The target was a bacterial CULT domain-containing protein.

Target sequence: MRVCRHGIARQQWCLDGAAAERGSADAAAARERGARERPRALLCAACRQRVTATNARVERGGQHEHLCTNPHGFAYHIGCFAAAPGCVAAGAAERGFSWFPGYAWQIAVCRGCWAHLGWRFGAGGDRFHGLILNRLVEEEGPGDSAGD

Starting minibinder sequence: MNKVRLLSIIPLPPSMETGAPRLLVPYEVEDERGRKTKRYVTVKGATDEDAVRELARHLRRIGIEVQ

All structures, and all judgments of whether binding rose, fell or held steady, were computed rather than measured.

## Candidate 1: L7->M/L12->M

Benchmarked against the starting design, which served as the first baseline, L7->M/L12->M ranked lower for predicted binding. In the binder's first strand, M7 lay against target W114 as the leucine had. In the following loop, M12 kept the backbone hydrogen bond to target H72 and the contacts with W105 and I107. Unchanged partners left the decline unexplained, though flexible methionines may cost more to hold in place than leucines.

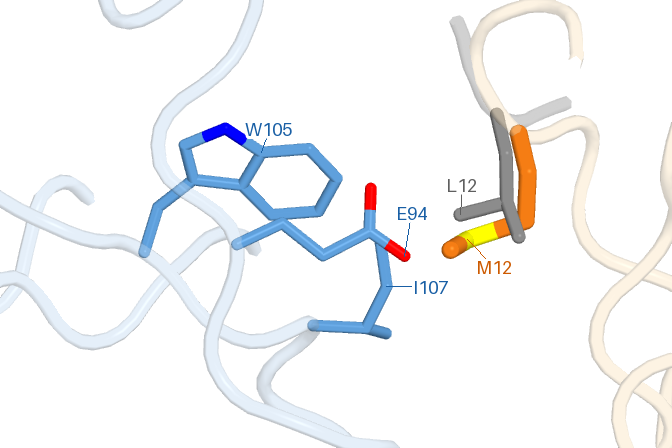
Binder L12->M beside target E94, W105 and I107, with the old side chain gray, the new one orange and target residues blue. Each close-up shows one of several predicted models, with close polar atoms joined by dashes; a bond that most other predictions lack is treated as absent in the text.

## Candidate 2: L7->M/P14->A

Under L7->M/P14->A, predicted binding was far worse. Binder P14 had nestled against target P71, H72 and F97, but the variant could not be placed reliably, so its contacts were unknown. Alanine offers less surface than proline and frees the backbone, which may have loosened the loop. Its effect could not be separated from that of L7->M.

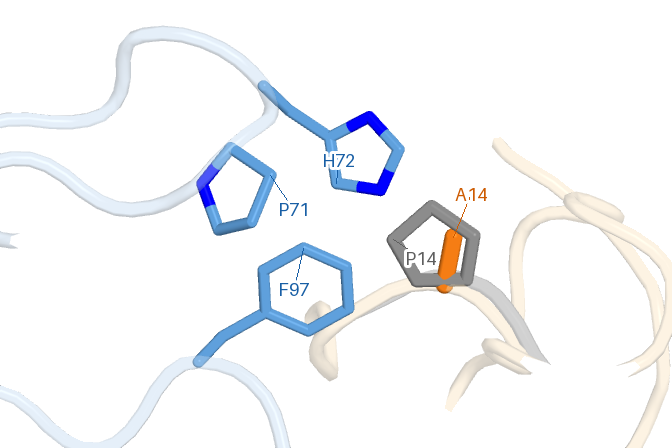
Binder P14->A near target P71, H72 and F97, with the variant laid onto the earlier design's pose.

## Candidate 3: L7->W/P14->I

The L7->W/P14->I variant's computed affinity was much lower than the baseline's. W7 kept the contact with target W114 and also reached C113, hydrogen bonding to its backbone. However, the binder moved, and I14 made no lasting contact where proline had met target P71, H72 and F97. Losing that patch plausibly outweighed the new bond, although the bulky tryptophan could itself have displaced the binder.

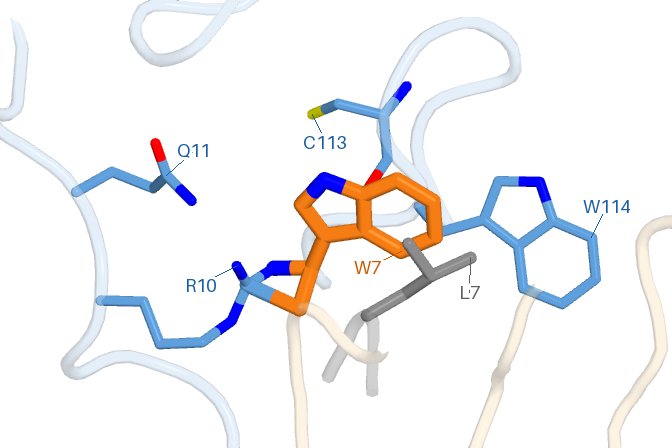
Binder L7->W near target R10, Q11, C113 and W114, with the old binder laid onto the new pose.

## Candidate 4: P26->A

For P26->A, we expected stronger binding than the baseline's. This position in the binder's second strand touched target W114 both before and after, so the contacts did not account for the gain. Proline lacks a backbone NH and often distorts a strand; alanine may have let the sheet form more regularly while still fitting beside the tryptophan. P26->A was carried into the new baseline.

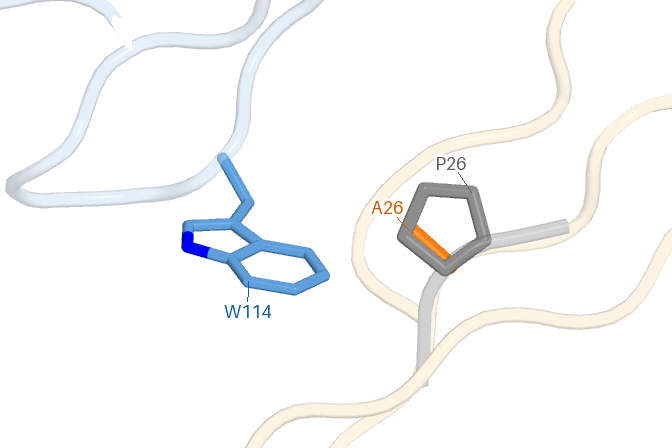
Binder P26->A beside target W114, with the old binder laid onto the new pose.

## Candidate 5: S8->N

The substitution S8->N brought essentially no change in predicted binding. Serine and asparagine at this first-strand position each formed a hydrogen bond to the backbone of target W114. Both are compact and polar, which probably made them interchangeable here. The baseline kept S8.

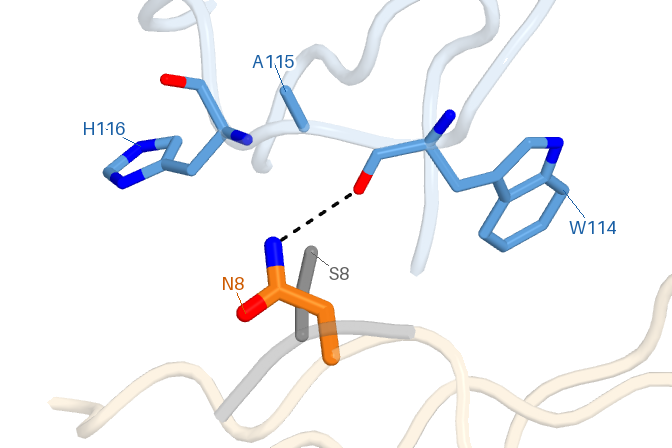
Binder S8->N beside target W114, A115 and H116.

## Candidate 6: L7->R

Set against the baseline, L7->R was modelled as a far weaker binder. R7 still touched target W114, but binder Y40 lost both its side-on contact with target G91 and its hydrogen bond to that residue's backbone. A long, charged side chain seemed a poor replacement for leucine beside the indole ring, and may have disturbed the fit of the neighbouring strands.

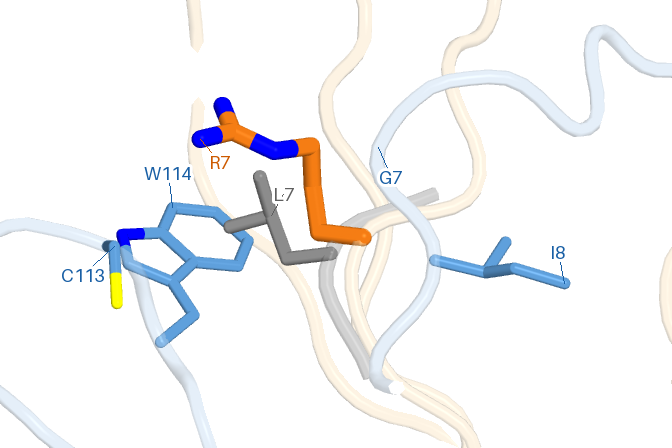
Binder L7->R near target G7, I8, C113 and W114.

## Candidate 7: K38->L

K38->L ranked far below the baseline for predicted binding. K38, in the binder's third strand, had rested against target W114; with leucine, no trustworthy arrangement of the complex emerged. Lysine can lay its carbon chain along an aromatic ring while its charged tip stays in water or approaches the ring face. Shorter, branched leucine perhaps could not match that, so a more hydrophobic residue was not automatically a better partner for tryptophan.

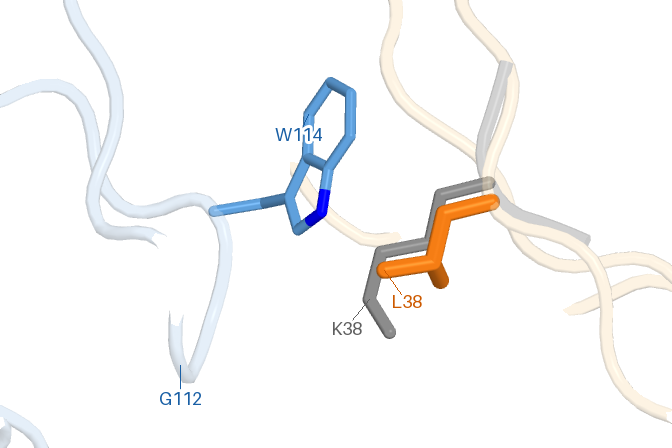
Binder K38->L near target G112 and W114.

## Candidate 8: L12->A/L24->F

With L12->A/L24->F, computed binding was much worse. A12 preserved the backbone hydrogen bond to target H72 but no longer reached W105 or I107. In the second strand, F24 met target A90 and I107 just as leucine had.

The binder settled differently, and its loop was rearranged at the interface: P13 traded target P71 for E94, P14 left H72, and M16 left F97. Shrinking position 12 probably removed a hydrophobic anchor, though the larger ring at 24 may also have pushed the binder aside.

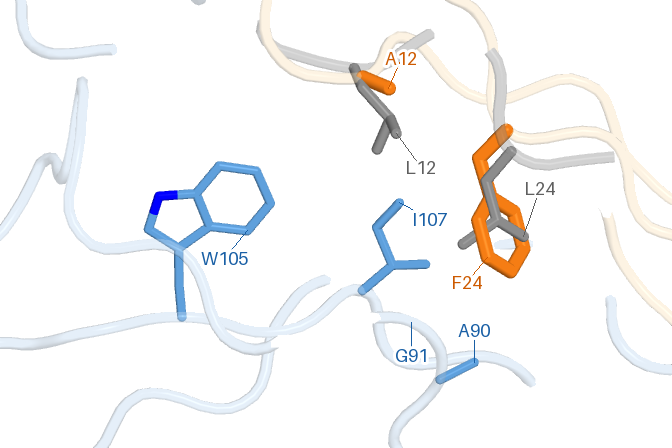
Binder L24->F and L12->A near target A90, G91, W105 and I107.

## Candidate 9: L12->W

L12->W appeared, by prediction, to have far lower affinity than the baseline. Leucine had fitted against target W105 and I107 while its backbone bonded to H72, whereas the tryptophan variant had no dependable placement. The likeliest reading was that the space was too small for an indole ring.

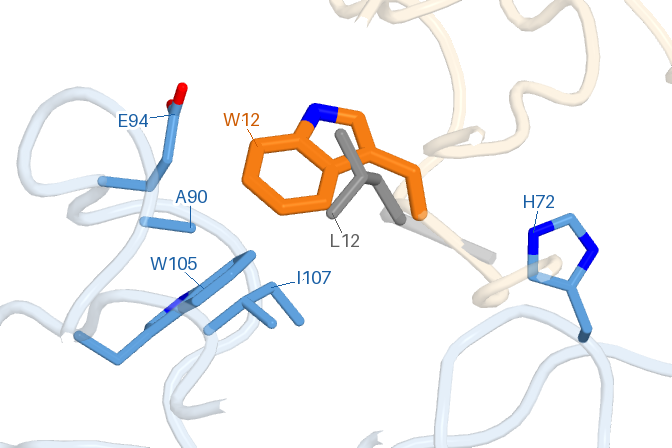
Binder L12->W near target H72, A90, E94, W105 and I107.

## Candidate 10: R22->E

For R22->E, the expectation was much weaker binding than the baseline's. R22, in the binder's second strand, had formed a salt bridge with target E94. The variant's position on the target was too uncertain to read contacts from, but reversing the charge would be expected to replace that attraction with repulsion between carboxylates.

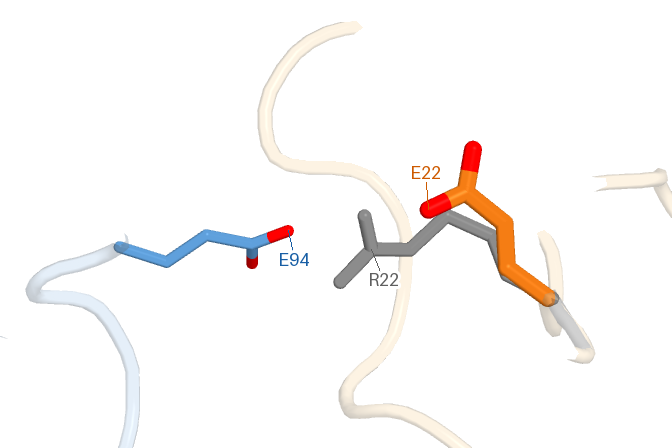
Binder R22->E near target E94, with the variant laid onto the earlier design's pose.

## Candidate 11: L12->F/P14->F

Introducing L12->F/P14->F led to a large decline in predicted binding. F12 retained the backbone bond to target H72 and the contacts with W105 and I107, and additionally touched E94. F14 kept proline's partners, target P71, H72 and F97. The contacts therefore gave no clear cause. Crowding by the rings or loss of proline's rigidity could have contributed, and neither substitution was tested alone.

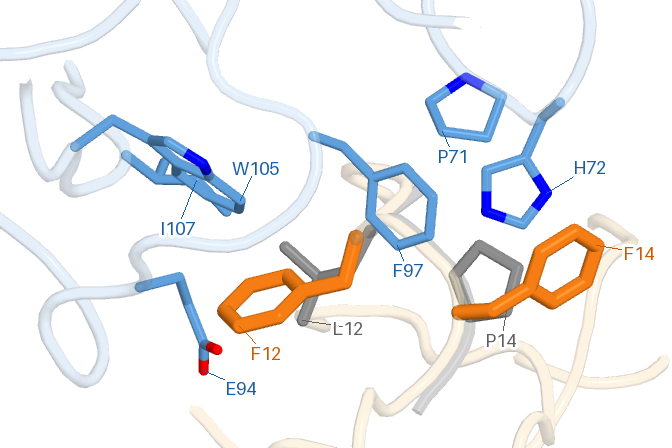
Binder L12->F and P14->F near target P71, H72, E94, F97, W105 and I107.

## Candidate 12: Y40->W/V52->A

Compared with the baseline, Y40->W/V52->A was predicted to be a stronger binder. The binder adjusted its position, and W40, in the third strand, covered target A90, G91 and W114 as tyrosine had, but without the hydrogen bond to the G91 backbone. That bond was apparently dispensable, so its loss alone was unlikely to explain candidate 6. Position 52, in the binder's helix, had no persistent target contact as either valine or alanine.

A broader ring may have suited the flat surface offered by alanine and glycine, but V52->A could also have acted through the binder's fold, so credit belonged to the pair. Both joined P26->A in the baseline.

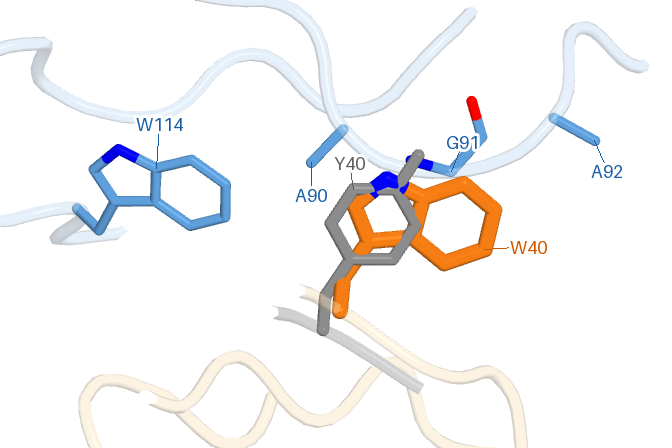
Binder Y40->W beside target A90, G91, A92 and W114.

## Candidate 13: A26->L

Measured against the updated baseline by computation, A26->L ranked far lower for binding. L26 still touched target W114, but the binder was repositioned and its L24 gained a contact with target G91. Together with the earlier preference for alanine over proline, this suggested a tight space in which extra bulk forced the binder out of its preferred fit.

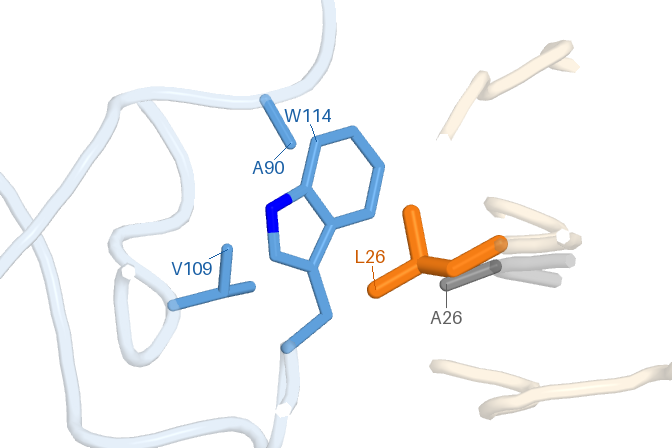
Binder A26->L near target A90, V109 and W114.

## Candidate 14: L7->H/R39->M

Under L7->H/R39->M, modelled binding was far worse. H7 stayed against target W114, while third-strand position 39 went from grazing that residue to having no regular contact. The binder shifted, taking its A26 away from W114 and its W40 away from both G91 and W114. Polar histidine may have unsettled this cluster, echoing arginine at position 7, but a contribution from R39->M could not be excluded.

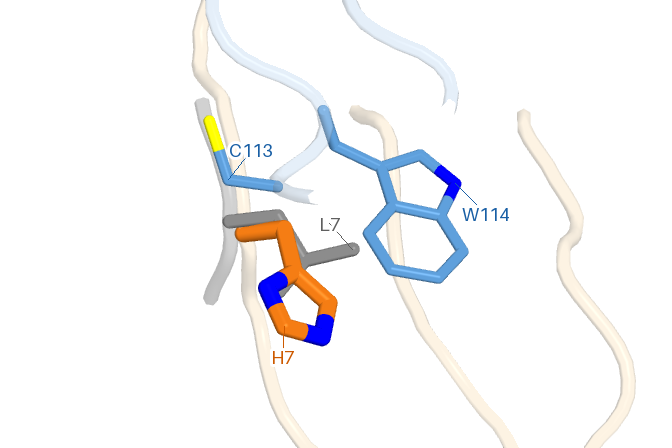
Binder L7->H beside target C113 and W114.

## Candidate 15: I10->Y

The predicted affinity of I10->Y fell well below the baseline's. Tyrosine kept this first-strand position's contacts with target I107 and H116, yet the binder sat differently. Its L12 lost the backbone hydrogen bond to target H72, and its P14 came away from P71 and H72. The longer aromatic side chain probably acted as a wedge, lifting the adjoining loop.

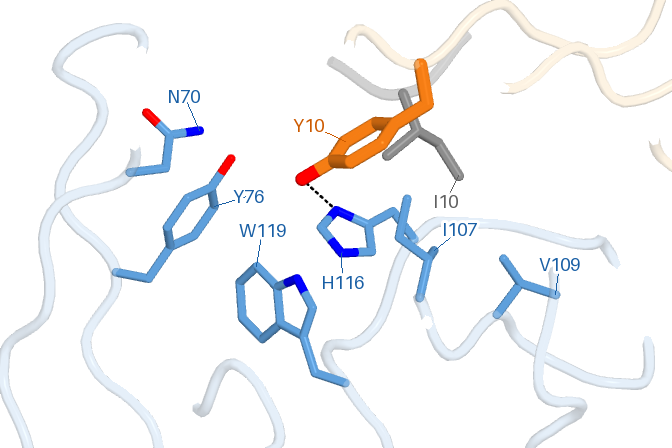
Binder I10->Y near target N70, Y76, I107, V109, H116 and W119.

## Candidate 16: L7->F/S8->Y

We expected L7->F/S8->Y to bind much more weakly than the baseline. F7 remained against target W114, and Y8 leaned on W114 and A115 in place of serine's hydrogen bond to the W114 backbone. As the binder moved, its M16 picked up target G96, but its W40 lost G91 and W114. The adjacent rings may have overcrowded this edge, though their separate effects were unresolved.

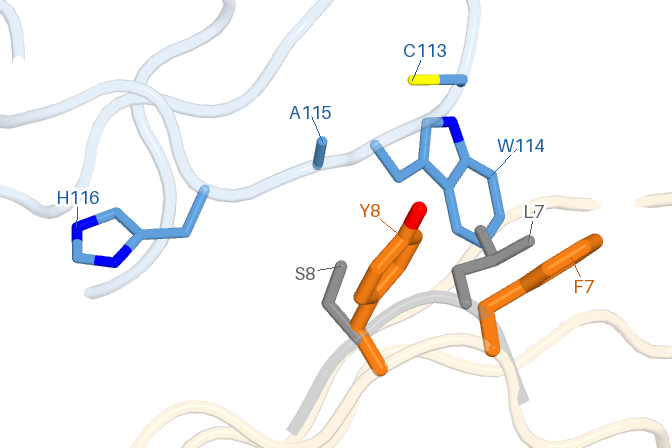
Binder S8->Y and L7->F near target C113, W114, A115 and H116.

## Overall best design

Candidate 12 was the best design, carrying P26->A/Y40->W/V52->A. Its predicted binding was far better than the starting design's, and its interface was modelled with confidence.

Final sequence: MNKVRLLSIIPLPPSMETGAPRLLVAYEVEDERGRKTKRWVTVKGATDEDAARELARHLRRIGIEVQ

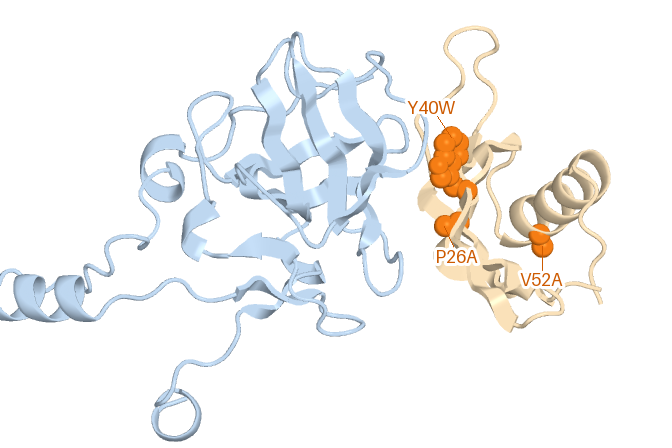
The whole final complex, with the target pale blue, the binder pale orange and the side chains that differ from the start as orange spheres.

## What the predictions favored

Around target W114, the predictions favored a close-fitting cluster of binder side chains: leucine at 7, small alanine at 26, lysine at 38 and a large aromatic at 40, which also covered target A90 and G91. Tryptophan was preferred at 40, though only tested together with V52->A. At binder position 8, compact polar serine or asparagine served about equally as a hydrogen-bond partner for the W114 backbone.

Around target I107, the favored binder residues were medium-sized and aliphatic: I10, L12 and L24, with L12 also meeting target W105 and bonding through its backbone to H72. The binder's loop residues P13, P14 and M16 together covered the target's P71, H72 and F97 patch. P13 and M16 were never varied, and P14 and L24 only in combinations, so their individual requirements were less certain. Opposite target E94, positively charged arginine was favored at binder position 22.

The predictions argued against arginine at 7, large aromatics at 10 or 12, proline or leucine at 26, leucine at 38 and a negative charge at 22. Every candidate that replaced L7, L12 or P14 fared worse. A bulkier side chain often kept its own partners while contacts elsewhere were lost, so the favored designs were those that preserved the fit across both the strands and the loop.